Fitting a helical minibinder to a response regulatory domain

A surface that mixes greasy side chains with charged ones sets a binder two tasks: cover the nonpolar atoms, and leave each charge with either a partner or access to water. The site here, on a response regulatory domain-containing protein from Acidobacteriota, is such a surface. A 71-residue minibinder meets it with its second and third helices. All structures and outcomes below are computed rather than measured, so even a plausible effect on binding remains a prediction.

Target sequence: MERLPLLLIEDERAVMDFIRIALERNGYTCKTANSAIEGIKVLESDEFIGVISDMRTPGGATGADVHAWIVKNRPELKNKVLFITGDTVNEDTLKALNATGAPYIEKPFRVQELLSTVEKIFGKAQ

Starting binder: MSLREIARAIRHLDELDDDELEELLFEIQAQQRRHPEDKDIYQDMNDEVVAVIEARMRRKRRRRRRRRRRQ

This is the structural model for those sequences.
Amino acid sequence: MERLPLLLIEDERAVMDFIRIALERNGYTCKTANSAIEGIKVLESDEFIGVISDMRTPGGATGADVHAWIVKNRPELKNKVLFITGDTVNEDTLKALNATGAPYIEKPFRVQELLSTVEKIFGKAQ
Amino acid sequence: MSLREIARAIRHLDELDDDELEELLFEIQAQQRRHPEDKDIYQDMNDEVVAVIEARMRRKRRRRRRRRRRQ
């Protein structure tokens, strides 16, 4: 029985590739979305162990919108969200992060920081 | 790593192990963030490294699946 995947929501291809490769090399299965809107559509149709999302995505929706959707529509995942953020000195970004209460990692990050955080929130890959 | 150092590493990807390739991805990502004026150059380098890593991952998956089915 294969474990359910992590959903990765990120529009920067280099960051997406880095996260996906690090996770897949370490036993996680991943599915990807390039925007919050696409991520929500995928959450509606598929099952996941959790979500890793950039706080900002194209199309006007944000990671906070994904989190709000999860709290409302998939409450079993409300504590299974990890944010990736580019700049916590931005007051609007920090405000949105604090409002969700979800953990976050700042870009750029090393594989070891990502893996330890992922394991803490989502459990070991196997 | 500087742009010059990363470019040198890109010319010798076949000599790097998986951990070294992963570290190179981190360095490219970090430099791309610091130097948005060179975004496309770093993106091209990222894509080259990713292609090598993915090819290695596909070979490892294929070998593992064949072994499991024959056991």

Binder helix 2 lies across target F18 and the loop from K107 to R110, with acidic side chains facing target R25 and R110. Helix 3 follows the target helix that carries R13, D17, R20, I21 and E24. Each trial changes the working design, the best so far, and is compared with it. Changes are made only to the binder.

Trial 1 makes F26->Y, V50->Y and E54->I, and comes out far behind in the prediction. Originally F26 rests on target F18 and P108 to R110, V50 sits against target D17 and I21, and E54 pairs with target R20. Isoleucine cannot keep that salt bridge, and tyrosine may crowd position 50, but the variant has no reliable placement in which to check this.

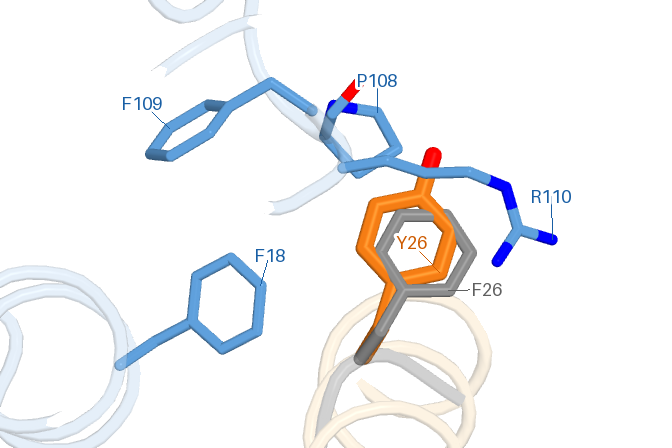
F26->Y laid onto the earlier pose, with the old side chain gray, the new one orange, and target F18, P108, F109 and R110 blue. Only one of the repeated predictions is pictured each time, with dashes for its possible hydrogen bonds; the discussion ignores those that don't recur across predictions.

Trial 2, with E23->Q, L25->V, F26->W and E27->V, is predicted to bind much worse. It removes both glutamates that pair with target R110 and reshapes both side chains on target F18. The modelled complex is too uncertain to show which matters.

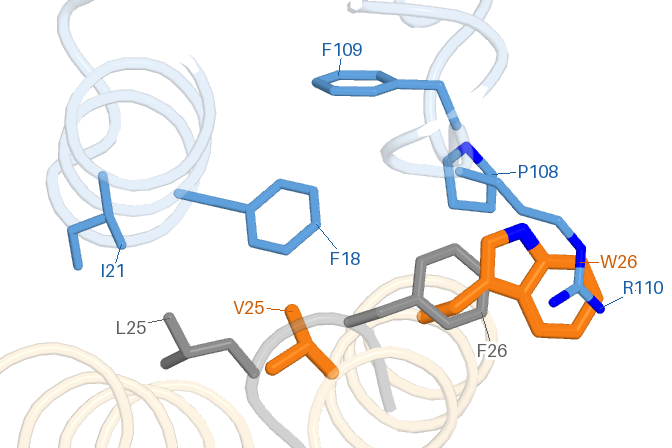
F26->W and L25->V, with target F18, I21, P108, F109 and R110.

In trial 3, D18->Q and D19->Y are predicted to be neutral. Q18 leans on target R25 as the aspartate does, while Y19 gives up a salt bridge to it. Binder E22 still pairs with that arginine, which may cushion the loss. The starting design stays.

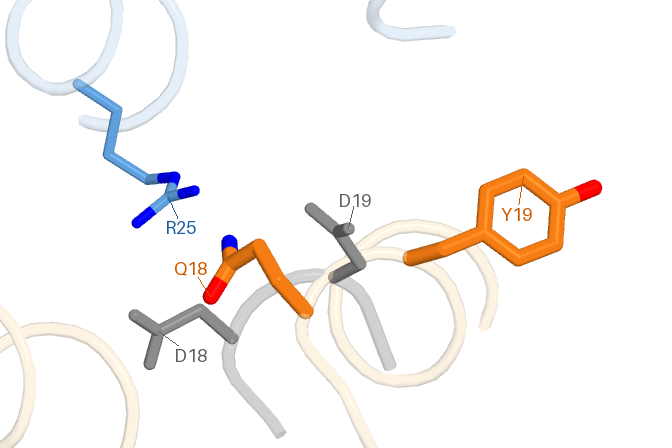
D18->Q and D19->Y beside target R25.

Trial 4 combines F26->Y with A30->V and is expected to enhance affinity. Y26 keeps the phenylalanine's partners, target F18, P108, F109 and R110, and V30 meets target P108 with a larger nonpolar side chain. Binder Q29 shifts from target V15 to P108, while binder E27 loses its bridge to target R110. Fuller coverage of the proline ring is a plausible gain, though neither change is tested alone. Both enter the working design.

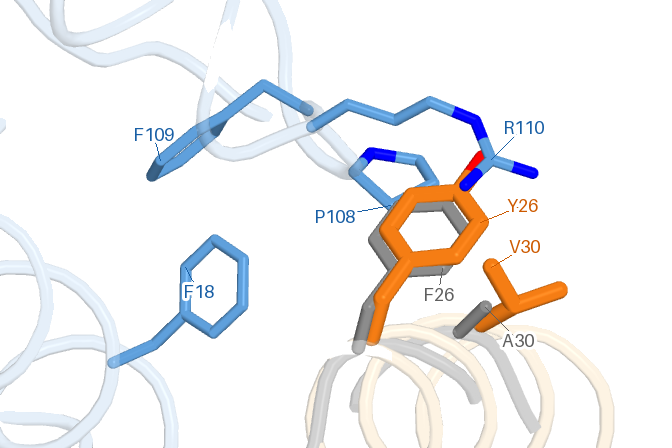
F26->Y and A30->V, with target F18, P108, F109 and R110.

Trial 5 brings D18->A, L25->M, Q29->W and D47->W, and is predicted to impair binding. W29 trades a hydrogen bond to the backbone of target F109 for broad contact with target V15, F18 and K107 to F109, and M25 extends to target I21. However, A18 hardly reaches target R25, and salt bridges disappear between position 47 and target R13 and between binder R33 and target E12. These polar losses may outweigh the added packing.

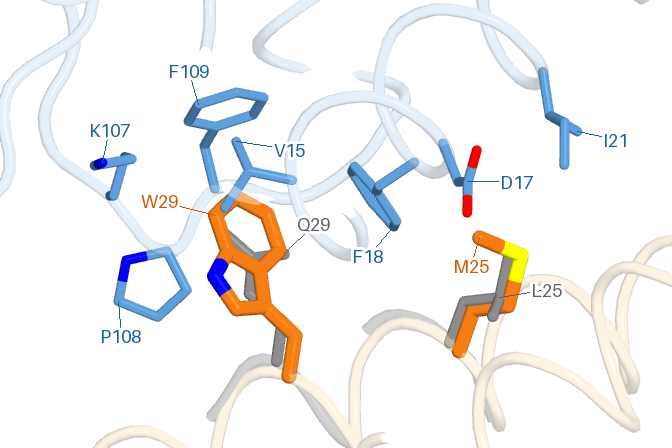
Q29->W and L25->M amid target V15, D17, F18, I21 and K107 to F109.

For Y26->R, E54->R and R61->K in trial 6, the prediction is strongly deleterious. R26 keeps target F18 and R110 but lets go of P108 and F109. R54 finds target E24, yet puts positive charge beside its former partner, target R20. Position 61 has no lasting contact either way. Lost ring packing and new repulsion are the likely costs.

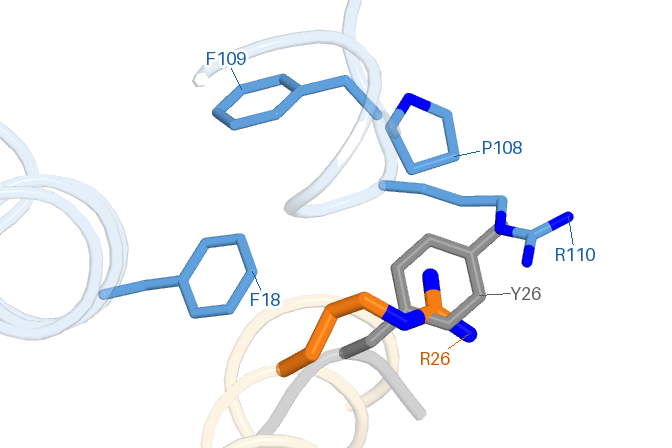
Y26->R, with target F18, P108, F109 and R110.

Trial 7, D18->G with R33->M, comes out behind in the prediction. M33 keeps the arginine's packing on target K107 and P108, shedding both the repulsion from K107 and the bridge to target E12. G18 nearly loses touch with target R25, and glycine's flexibility may also loosen the helix.

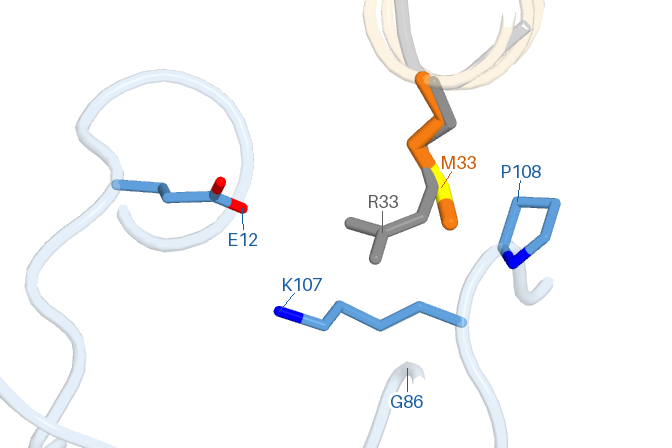
R33->M, with target E12, G86, K107 and P108.

The changes of trial 8, L25->V and Q43->Y, are expected to reduce affinity sharply. V25 still touches target F18, although valine is shorter than leucine and less suited to a helix. Q43 lies against target R13, whereas Y43 only grazes E12 and R13. Both fits may be poorer, but the contacts only partly explain so large a drop.

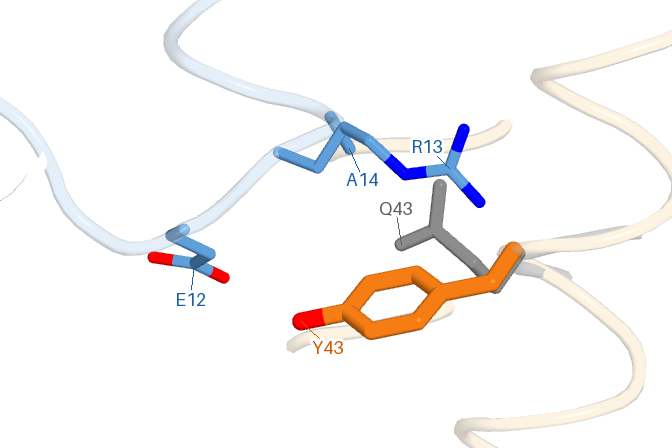
Q43->Y near target E12, R13 and A14.

With E22->W, E23->W and N46->I, trial 9 is predicted to bind far worse. The outgoing side chains supply salt bridges to target R25 and R110 and a hydrogen bond to target D17. Their bulky nonpolar replacements can make none of these, and the variant settles into no dependable pose.

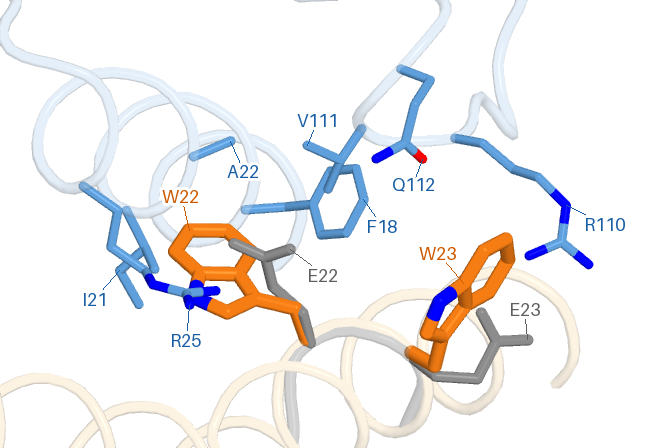
E22->W and E23->W laid onto the earlier pose, with target F18, I21, A22, R25 and R110 to Q112.

Trial 10 introduces Q29->R, V30->I, N46->K and E54->F, and falls well behind in the prediction. The changes disturb the packing on target P108 and the polar links to target D17 and R20. Two new positive charges also approach a site rich in arginine, though the placement is too doubtful to establish a cause.

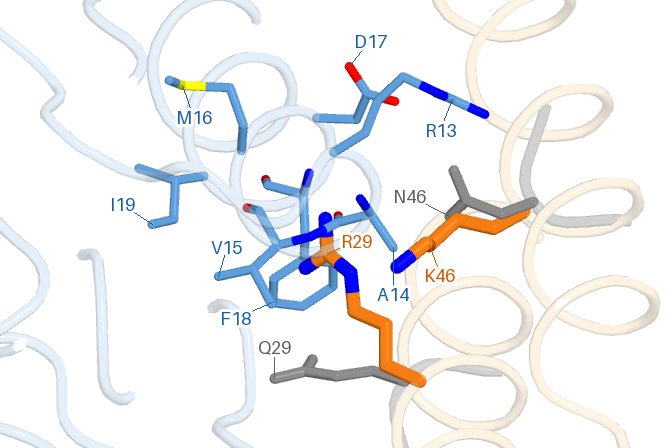
Q29->R and N46->K laid onto the earlier pose, with target R13 to I19.

In trial 11, Q29->R and M57->D are predicted to be highly deleterious. Again no trustworthy pose emerges. Arginine would bring charge to the glutamine's place by target P108 and F109, and aspartate would replace methionine's packing on target E24 and R25 with an acid near E24. Either could be unwelcome.

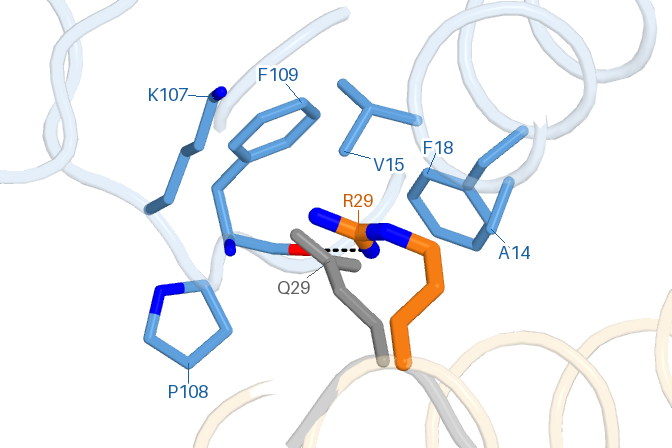
Q29->R, with target A14, V15, F18 and K107 to F109.

Trial 12 makes Q29->W, R33->M and R68->N, and is predicted to improve binding. Where glutamine touches target P108 and the F109 backbone, W29 spreads over target V15, F18, K107, P108 and F109. M33 packs on target K107 and P108 without arginine's charge, and position 68 stays off the interface. Some packing is lost nearby, including binder Y26 on target P108.

The first two changes appear separately in trials 5 and 7, so those setbacks may stem from their companions. Alternatively the two may suit each other: in trial 5, R33 loses its salt bridge when W29 is present, and methionine needs no such partner. All three changes are carried forward.

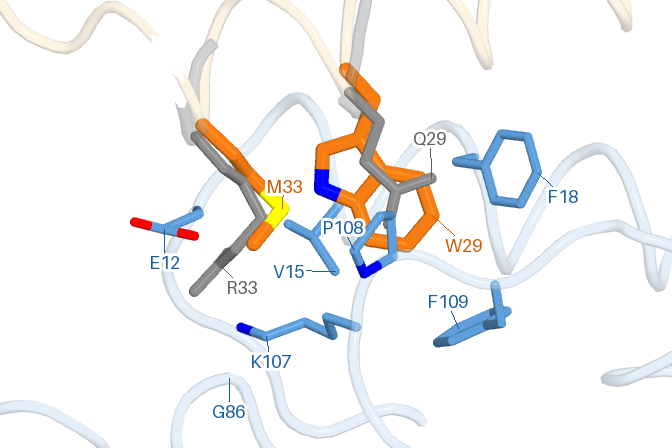
Q29->W and R33->M, with target E12, V15, F18, G86 and K107 to F109.

Trial 13 applies D18->W, D47->W, V50->N and I53->M, and is expected to reduce affinity greatly. W18 gains packing on target I21 and R25, but binder D19 and E22 both lose their bridges to R25. W47 touches target R13 without pairing with its charge. N50 and M53 keep the old contacts, though a polar amide now faces target I21. Added bulk seems a poor exchange for those salt bridges.

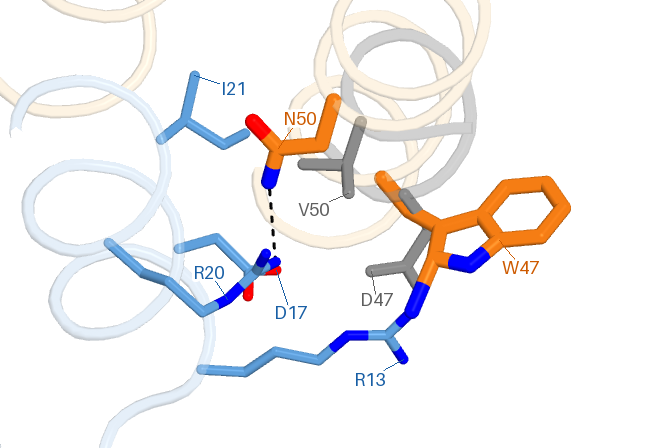
V50->N and D47->W, with target R13, D17, R20 and I21.

D19->Y and Y26->V in trial 14 are predicted to impair binding severely. Y19 forfeits the bridge to target R25, and V26 reaches only target F18, leaving F109 and R110. Because D19->Y is tolerated in trial 3, albeit in another background, suspicion falls mainly on the missing ring at 26.

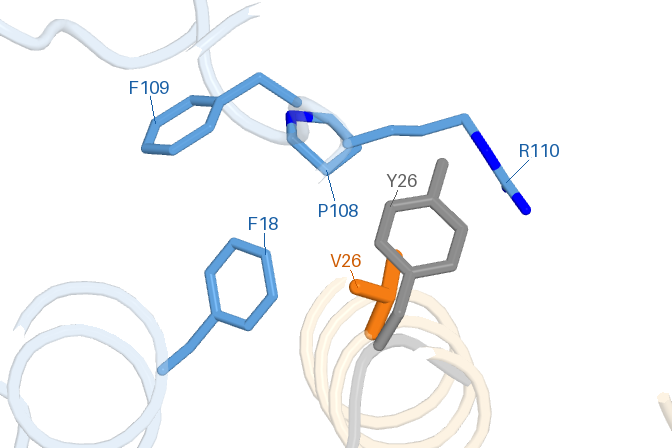
Y26->V, with target F18, P108, F109 and R110.

Trial 15, combining M33->I, Q43->F, D47->Y and V50->Y, comes out a long way behind in the prediction. I33 holds target P108 but not K107, and Y47 abandons target R13. F43 and Y50 keep their predecessors' partners, so the extra bulk finds nothing new. A fresh bridge from binder D18 to target R25 apparently cannot compensate.

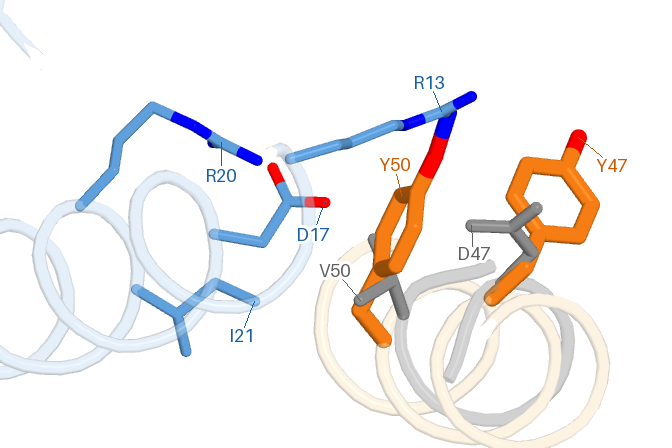
V50->Y and D47->Y, with target R13, D17, R20 and I21.

Trial 16 uses D19->Q, M33->F, I53->L and E54->P, and is predicted to bind much worse. L53 stays on target I21, but F33 loses target K107, and the bridges from 19 to target R25 and from 54 to target R20 vanish. Proline also lacks the backbone NH that a helix needs, so it may distort helix 3.

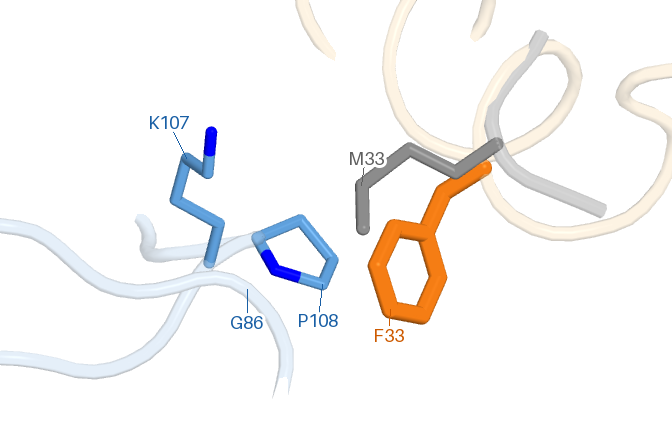
M33->F, with target G86, K107 and P108.

In trial 17, E22->Y, L25->W, Q43->A and N46->M are expected to reduce affinity steeply. Y22 swaps its salt bridge to target R25 for a hydrogen bond and adds target F18 and A22, while W25 adds target V15. Meanwhile binder Y26 and W29 both lose target F18, suggesting that the new rings displace them. On helix 3, A43 leaves target R13 and M46 scarcely meets target A14.

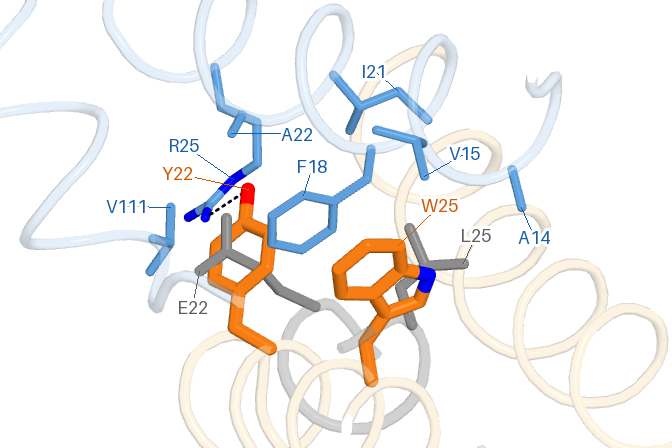
E22->Y and L25->W, with target A14, V15, F18, I21, A22, R25 and V111.

Trial 18 makes S2->N, E23->D, Q32->I and R63->Q, and comes out ahead in the prediction. The shorter D23 loses the bridge to target R110, position 32 only brushes target A14 before and after, and positions 2 and 63 make no lasting contact. Binder Y26 regains target P108 and binder E22 packs on target R25 again, but the contacts offer no clear explanation. All four changes join the working design.

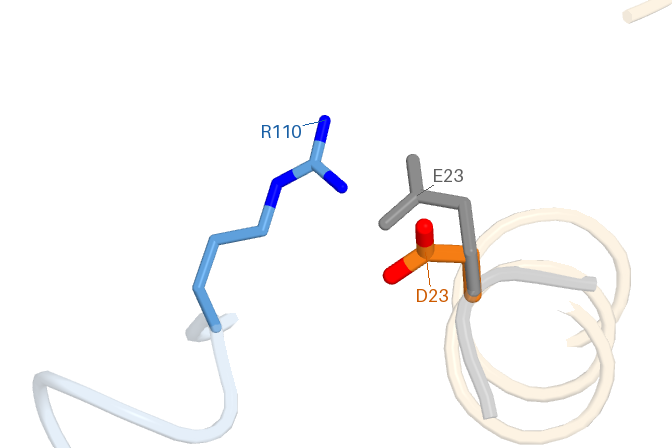
E23->D beside target R110.

Trial 19, with E22->M, M33->Q, N46->D and I53->V, is predicted to bind about equally well. M22 exchanges the bridge to target R25 for wider packing that adds target F18, I21 and A22, and V53 remains on I21. Q33 leaves target K107 and P108, and D46 turns a hydrogen bond with target D17 into a meeting of like charges. Gains and losses may cancel, and the changes are not kept.

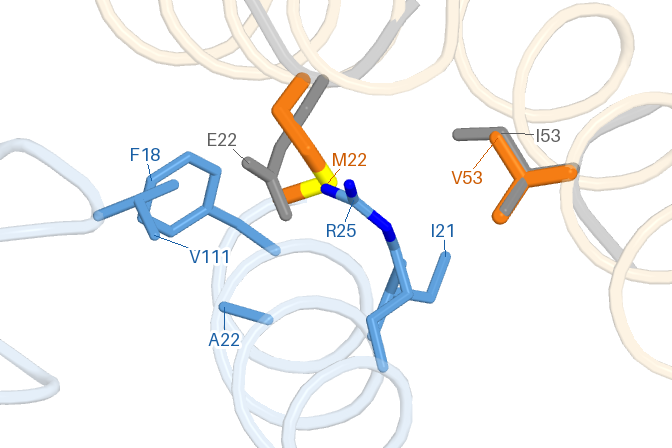
E22->M and I53->V, with target F18, I21, A22, R25 and V111.

The best design overall is that of trial 18, carrying S2->N, E23->D, F26->Y, Q29->W, A30->V, Q32->I, R33->M, R63->Q and R68->N. It is predicted to bind far better than the start, with a confidently modelled interface.

Final binder: MNLREIARAIRHLDELDDDELEDLLYEIWVQIMRHPEDKDIYQDMNDEVVAVIEARMRRKRRQRRRRNRRQ

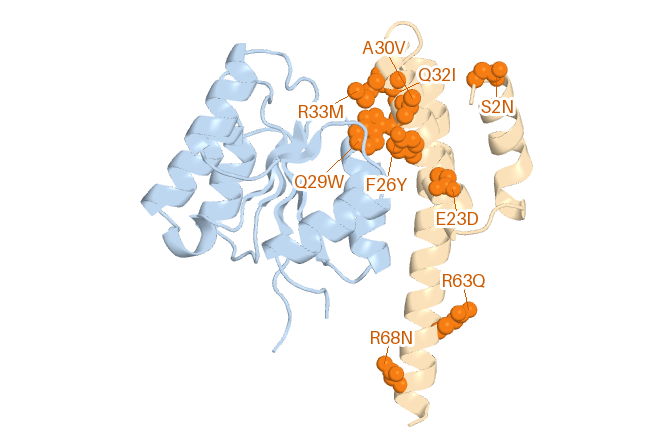
The final complex, with the target pale blue, the binder pale orange, and side chains that differ from the start as orange spheres.

The predictions favor a binder that covers target V15, F18 and the K107 to R110 loop with fitted, uncharged side chains on helix 2: an aromatic ring at 26, tryptophan at 29, valine at 30 and methionine at 33. On helix 3 they favor modest nonpolar side chains at 50 and 53 against target I21, with Q43 on target R13 and N46 hydrogen bonded to target D17.

Around this core, the favored design pairs charges: binder D47 with target R13, E54 with target R20, K39 with target E12, and D19 and E22 with target R25. Every variant that replaces D47 or E54 falls behind in the prediction, whereas the bridges to target R110, and either one of those to R25, appear dispensable. Since the changes come in groups, these preferences are inferences. The predictions argue against arginine at 26 or 29, valine at 25 or 26, proline within helix 3, and large rings that crowd target F18 or take the place of helix 3's polar contacts.